Replacements in a nanobody directed at an NTF2 domain-containing protein

Target, an NTF2 domain-containing protein from Gloeophyllaceae (possibly a single domain of it): MAANDATLISLAEWTKCYFIPLVDRSSDSNLQDAFRLFFSRQPTLFVNGMRITAGGYMALLQRGFVQETPTSVTFENVVVVPESDDSQLAGSVGFFFTTKVNGDTDSRSISSCVNIVIGQDSTLEGPGDIDRRRVTNMSQVILDNGTNPLVVKISADRFTVVD

Starting nanobody, numbered sequentially along the chain: QVQLVETGGGLVQAGGSLRLSCAASGNIDYIYAMGWYRQAPGKQRELVAAIITNVTKLYADSVQGRFTISRDNAKNAVYLQMNSLTPEDTAVYFCNASLDSRLGSYTASYYWGQGTQVTVSS

Co-folded model of the target and the binder:
Amino acid sequence: MAANDATLISLAEWTKCYFIPLVDRSSDSNLQDAFRLFFSRQPTLFVNGMRITAGGYMALLQRGFVQETPTSVTFENVVVVPESDDSQLAGSVGFFFTTKVNGDTDSRSISSCVNIVIGQDSTLEGPGDIDRRRVTNMSQVILDNGTNPLVVKISADRFTVVD
Amino acid sequence: QVQLVETGGGLVQAGGSLRLSCAASGNIDYIYAMGWYRQAPGKQRELVAAIITNVTKLYADSVQGRFTISRDNAKNAVYLQMNSLTPEDTAVYFCNASLDSRLGSYTASYYWGQGTQVTVSS
């Protein structure tokens, strides 16, 4: 009982719609909910060449975008490679995004290239035409105001970069 | 069941303006995103503008600066103000809503309106 391709938004549109709430922390979004709508249960995640846990990535997002609303989120150079033919059910998406986070006198900018692999989560159930797409693999390069955010010393907890 | 009803299409001269409206009704849980897609004859349906989580606006490059999307949360409605229209904007405009099931699985369902014709004459 999977949604057919005619009712789904494209892989590119899905990526934009479900990625934005991870990096735009406006009042109506909940990071945990956004994470569950975007990622599979055990995603493989790399940031700046380092394997990172899902909890570590959530902590990175929380610190990077906490208490600030970016003035813009811009996507560029979206590339989509469907897993088969022109199907929108699974595939790889690569994109570049930028955000500007409004500060008092100086703006803080974030630039990132992201590659994701989107698959179908067959365990999702619901009435009608539901979307079972989830990200199983993500590799991200991210520069926060000219610096590598993973180099910042992080307090000891389970959400930091592994090794 | 959720129904989306579009209004506000029509014929307009180039350089003119139109405002599209879309209201969602029925058994609505949580609307994750609402927006507008368009399809010209012989072309694929494409995103025009969307509001995600009631706050974040996304626009196609071809309409940036000319179109403005807004939302009325109390009415479950979304509006598209279209200014500086050109013949290339001629298409059927479809309202779309993505509803999020908040029950455990966090699944999305999509609903489409029947579309409203926008025709821009030179």

All structures and outcomes described here were computed, and none was confirmed by experiment.

1. T56S + R102K + S105E improved predicted binding, and this candidate became the current lead. In the binder's CDR2, Ser56 kept threonine's hydrogen bond to target Asp24 and its contact with Ile20. In CDR3, position 102 made no lasting contact before or after, while Glu105 lost a backbone hydrogen bond to target Arg134 and only grazed Leu124. These contacts did not explain the gain.

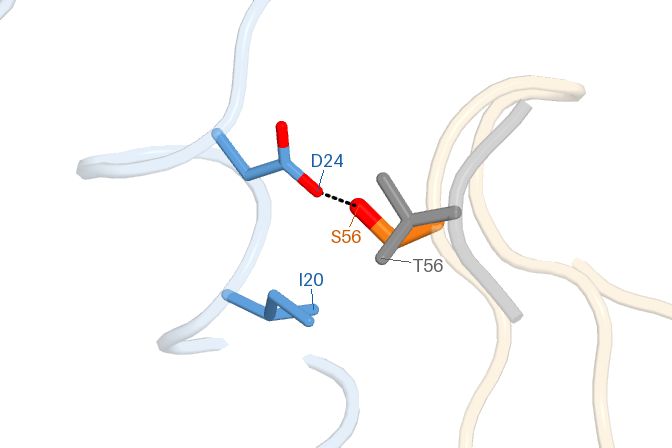
T56S beside target Ile20 and Asp24, with the old side chain in gray, the new one in orange and target residues in blue. These views use one predicted model apiece and draw its polar contacts as dashes; the text counts only contacts that most of the models share.

2. V55G + L58I + S98G + Y106G greatly reduced predicted binding. The binder could not be placed reliably. In the current lead, Tyr106 of CDR3 lay against target Asp33, Arg36 and Leu37, and binder Ser98 hydrogen-bonded to target Tyr18. The glycines removed interacting side chains and may also have loosened the loops.

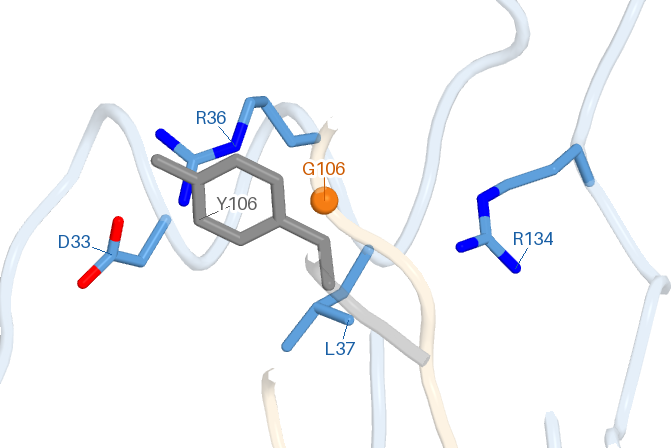
Y106G with target Asp33, Arg36, Leu37 and Arg134.

3. Y32L came out far behind in the prediction. Tyr32 in the binder's CDR1 had rested on target Tyr18 and Leu37, and with leucine no dependable binding mode emerged. Because leucine is also hydrophobic, the result suggested that this patch preferred a flat ring to a branched side chain.

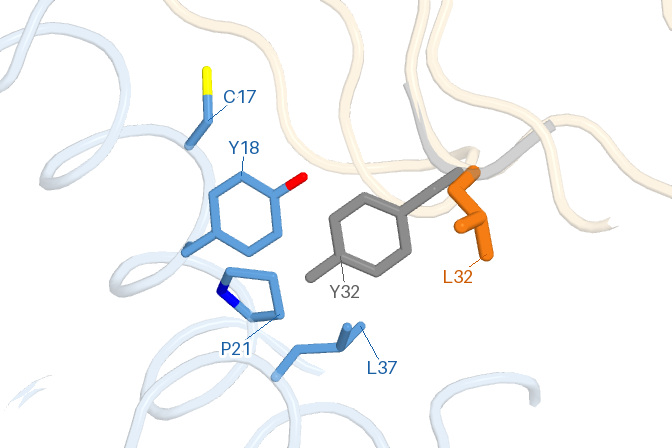
Y32L, overlaid on the earlier design's pose, near target Cys17, Tyr18, Pro21 and Leu37.

4. With S56T + L58F + Y110F, predicted affinity was much lower. The binder's position became uncertain. Phenylalanine at CDR3 position 110 lacked the hydroxyl of a tyrosine that had hydrogen-bonded to target Tyr18 and Asp131. The starting design had accommodated Thr56, so the missing hydroxyl or the added bulk at CDR2 position 58 was the likelier cause.

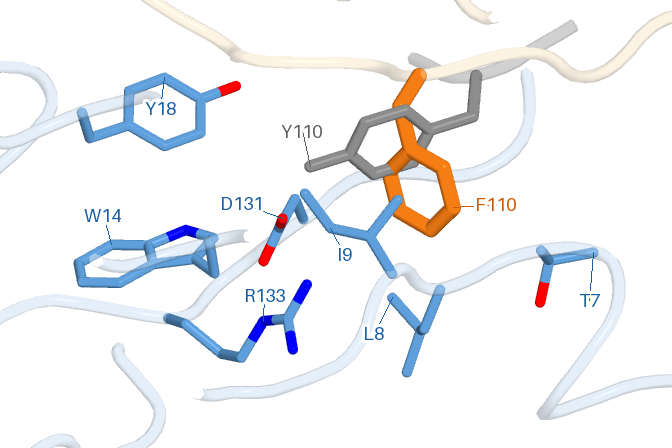
Y110F among target Leu8, Ile9, Tyr18 and Asp131.

5. L58M made the nanobody far less likely to bind, by the model. Methionine still touched target Lys16 and Ile20 but not Phe75. Binder Arg45 lost its hydrogen bond to the backbone of target Ala6, while binder Glu105 gained a salt bridge to target Arg41. Branched leucine may have fitted better than flexible methionine, although these modest shifts did not fully explain so large a drop.

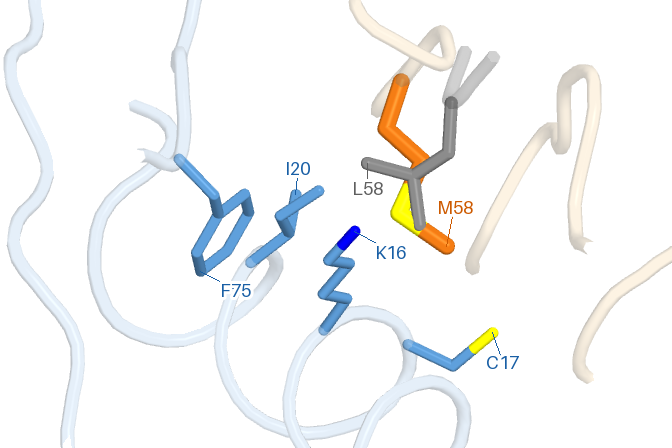
L58M beside target Lys16, Cys17, Ile20 and Phe75.

6. T53H was predicted to diminish binding. The CDR2 histidine stayed on target Pro21, reached Asp33 and hydrogen-bonded to the backbone of Asn30. Elsewhere, binder Arg45 and Tyr106 lost their respective hydrogen bonds to target Ala6 and Asp33, and binder Val55 left target Ser26. The larger side chain may have gained local contacts at the expense of the overall fit.

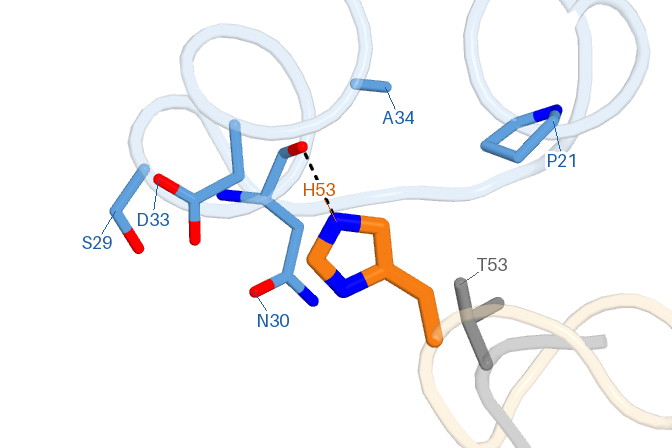
T53H near target Pro21, Asn30 and Asp33.

7. S56Y sharply lowered predicted affinity. No reliable complex was obtained. Serine and threonine at this binder position had both hydrogen-bonded to target Asp24 while touching Ile20. Tyrosine carries its hydroxyl much farther from the backbone and was probably too large to do the same.

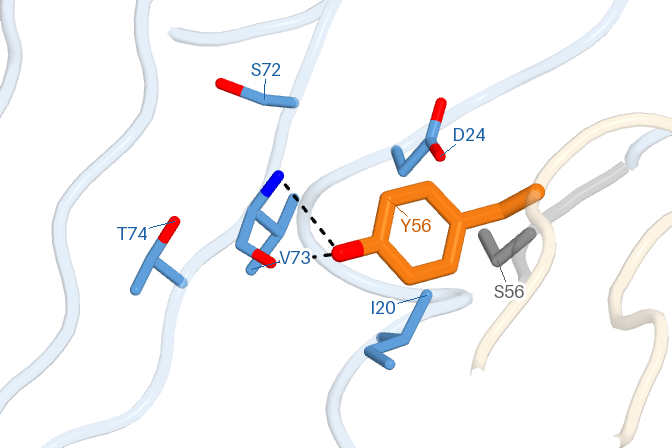
S56Y with target Ile20, Asp24 and Val73.

8. The candidate S56G + L58F + Y106Q fell far behind the current lead in the prediction. Its placement was unresolved. Glycine removed the binder hydroxyl facing target Asp24, and glutamine replaced the ring that had covered target Arg36 and Leu37. Neither effect could be separated from that of L58F.

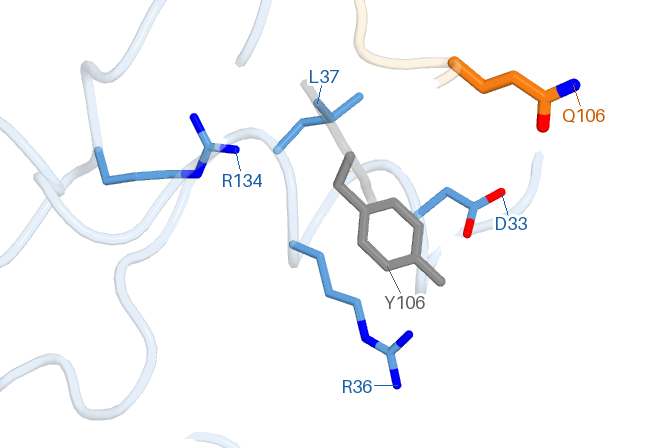
Y106Q, overlaid on the earlier design's pose, with target Asp33, Arg36, Leu37 and Arg134.

9. For Y32F + L58N + Y106F, predicted binding was strongly reduced. The model did not settle on a trustworthy arrangement. Both binder rings survived, but Phe106 had no hydroxyl to offer target Asp33, and polar Asn58 was plausibly a poor match for target Ile20 and Phe75.

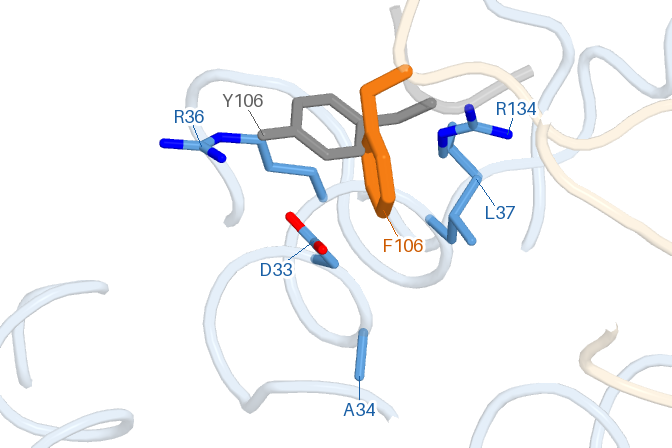
Y106F beside target Asp33, Arg36, Leu37 and Arg134.

10. S98G + Y106F + S109A was much less likely to bind, by the model. The geometry of the complex was uncertain. Each replacement removed a hydroxyl from the binder's CDR3. Ser109 had only brushed the target, so losing the groups bonded to target Tyr18 and Asp33 seemed the more probable cause.

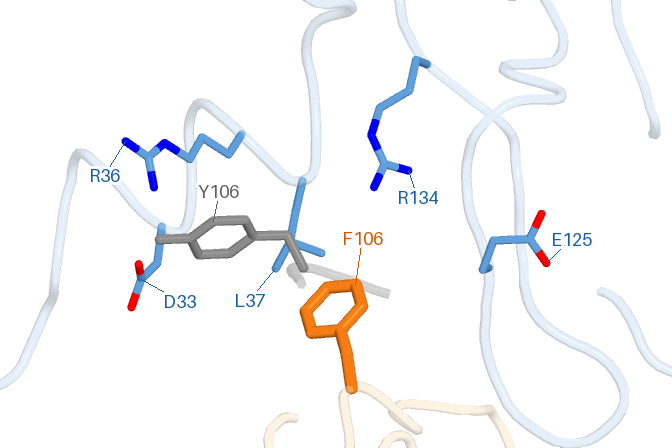
Y106F, overlaid on the earlier design's pose, near target Asp33, Arg36, Leu37 and Glu125.

11. T53K + L58N + G104R + Y110I was predicted to diminish binding severely. No credible pose remained from which to read contacts. Binder Tyr110 had combined packing against target Leu8 and Ile9 with hydrogen bonding, which an isoleucine side chain cannot provide. The added positive charges and the polar residue at binder position 58 may also have contributed.

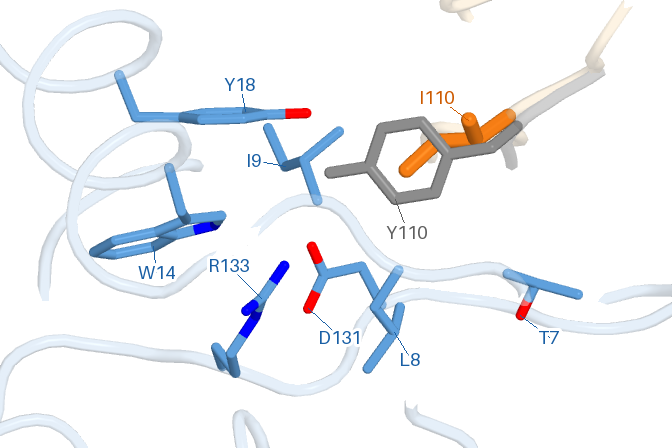
Y110I, overlaid on the earlier design's pose, among target Leu8, Ile9, Tyr18 and Asp131.

12. I52N + Y106W + Y110R gave a far lower predicted affinity. The binder had no well-defined position. Its Ile52, in CDR2, had occupied a nonpolar patch formed by target Cys17, Ile20 and Pro21, which asparagine probably suited less well. The other replacements enlarged one CDR3 ring and exchanged another for a flexible, charged chain.

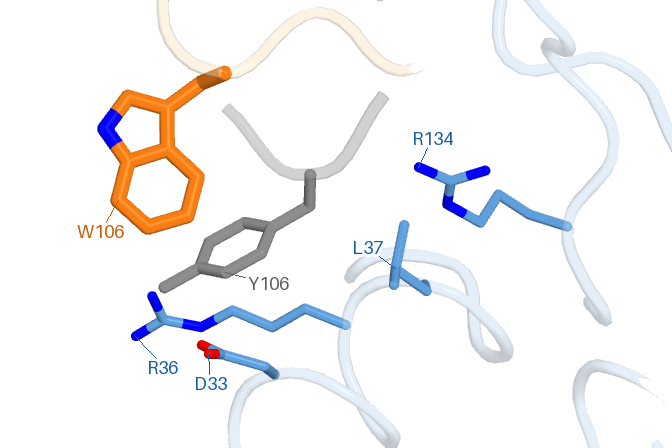
Y106W, overlaid on the earlier design's pose, with target Asp33, Arg36, Leu37 and Arg134.

13. I52S + E105P + Y106L + A108G also came out far behind in the prediction. Its interface could not be modelled with confidence. Serine offered less surface to the patch around target Ile20, and leucine removed the ring beside target Arg36. Proline and glycine might also have reshaped the CDR3 backbone that bonded to target Asp131 and Arg134.

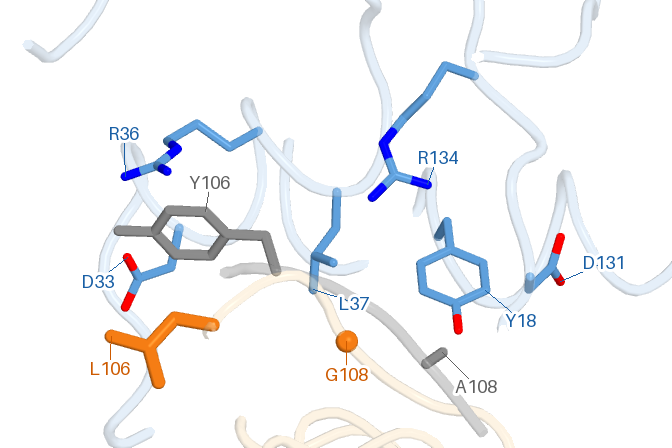
Y106L + A108G near target Tyr18, Asp33, Arg36, Asp131 and Arg134.

14. With Y32E + A108F + Y110L, predicted binding dropped steeply. The binding mode was again unreliable. This candidate removed both binder tyrosines that contacted target Tyr18, and it put a bulky ring at position 108, where the binder's backbone had paired with that of target Asp131.

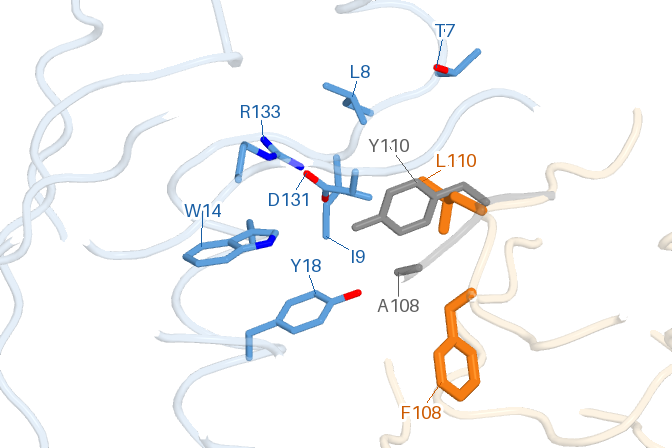
Y110L + A108F, overlaid on the earlier design's pose, with target Leu8, Ile9, Tyr18 and Asp131.

15. S98H was predicted to boost binding and was carried into the current lead. The CDR3 histidine preserved serine's hydrogen bond to target Tyr18 and also packed against that residue, a dual role that probably explained the gain. Binder Val55 reached target Arg25, binder Asp100 formed a salt bridge with target Arg36, and binder Tyr110 bonded to the backbone of target Thr7. Meanwhile, binder Tyr106 lost contact with target Asp33 and Leu37.

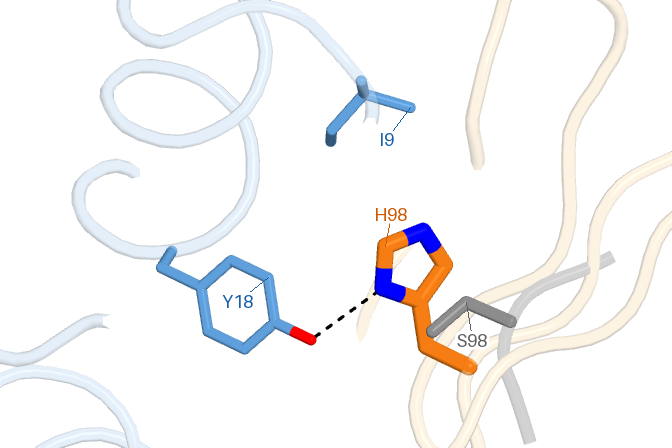
S98H beside target Ile9 and Tyr18.

16. Y32L + S56R + S109T left predicted affinity far below that of the current lead. Binder Arg56 formed a salt bridge with target Asp24, but binder Leu32 lost target Leu37. Binder Thr109 exchanged a hydrogen bond to the backbone of target Pro127 for packing on Asp129 and Ile130. Framework residues Tyr37, Arg45 and Leu47 lost contacts with target Glu13 or Leu8, suggesting that the whole binder had shifted.

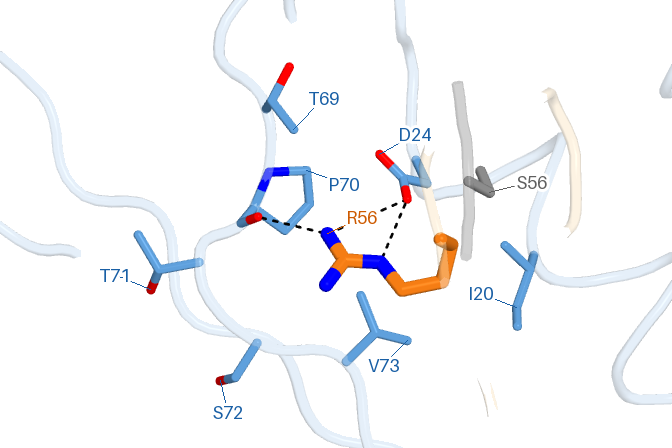
S56R with target Ile20, Asp24 and Val73.

17. Y32H + D100V + E105D + A108V came out ahead in the prediction and became the current lead. Binder His32 retained a ring against target Tyr18 and Leu37 and added a hydrogen bond to the backbone of Cys17. Binder Val100 stayed on target Leu37, giving up the Arg36 salt bridge but removing a negative charge near Asp33, to which binder Tyr106 bonded again. Binder Asp105 settled against target Leu124, and binder Val108 kept alanine's contacts with target Tyr18 and Asp131. The new hydrogen bonds and relief of repulsion were plausible contributors, but no replacement was tested alone.

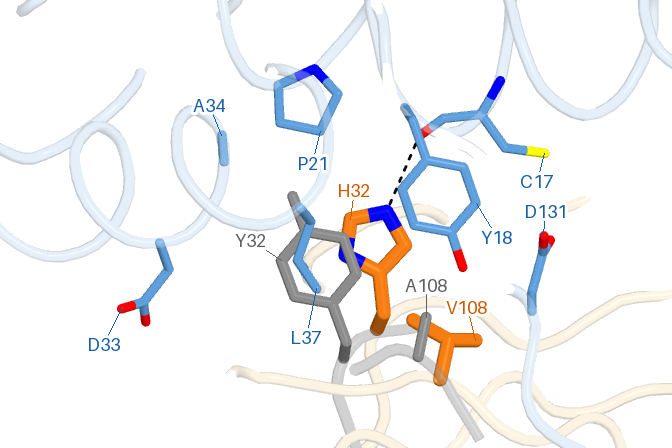
Y32H + A108V among target Cys17, Tyr18, Leu37 and Asp131.

18. I52L + T53N + S109P left predicted binding essentially unchanged and was not adopted. Binder Leu52 covered target Cys17, Ile20 and Pro21 as isoleucine had. Binder Asn53 lost target Pro21, whereas binder Pro109 gained firmer contact with target Ile130. Elsewhere, binder Leu58 traded target Phe75 for Ile20. Gains and losses appeared to balance.

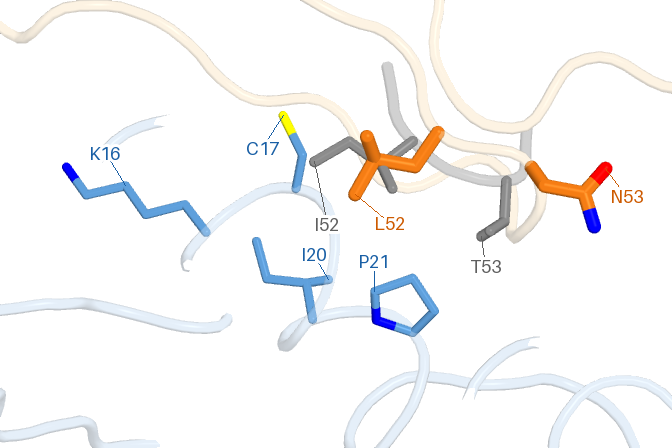
I52L + T53N beside target Lys16, Cys17, Ile20 and Pro21.

Candidate 17 was the best design overall and stood far ahead of the starting nanobody in the prediction, with a confidently modelled interface. It carried Y32H + T56S + S98H + D100V + R102K + S105D + A108V.

Final sequence: QVQLVETGGGLVQAGGSLRLSCAASGNIDYIHAMGWYRQAPGKQRELVAAIITNVSKLYADSVQGRFTISRDNAKNAVYLQMNSLTPEDTAVYFCNAHLVSKLGDYTVSYYWGQGTQVTVSS

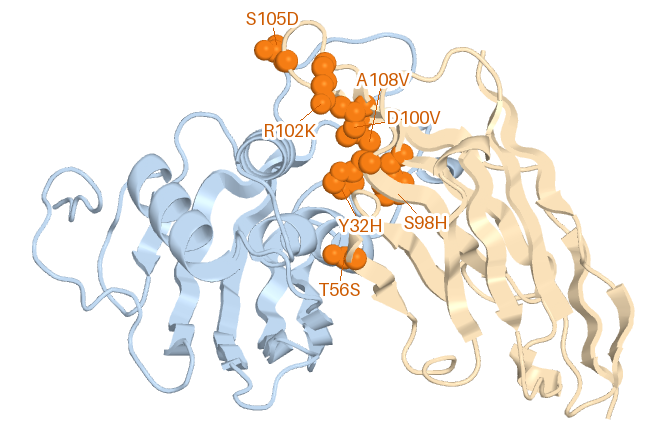
The final complex, with the target in pale blue, the binder in pale orange and side chains that differ from the start as orange spheres.

The predictions favored a binder that surrounded target Tyr18 with rings able to both pack and hydrogen-bond: histidine at 98, histidine or tyrosine at 32, and tyrosine at 110. They also favored binder Tyr106 beside target Asp33, Arg36 and Leu37. Every candidate lacking Tyr106 or Tyr110 fell far behind, although neither was replaced alone. The best design paired its CDR3 backbone at Val108 with target Asp131, placed neutral Val100 on target Leu37, and formed a salt bridge from Lys102 to target Asp33.

In CDR2, the predictions favored isoleucine or leucine at 52, a compact residue at 53, a small hydroxyl side chain at 56 for target Asp24, and leucine at 58. Framework Tyr37, Arg45, Leu47 and Trp112 completed the interface along target Ala6 to Glu13. The model disfavored leucine at binder position 32, histidine at 53, bulk at 56 and methionine at 58, as well as combinations that stripped interface hydroxyls or gained local contacts while the framework lost its own.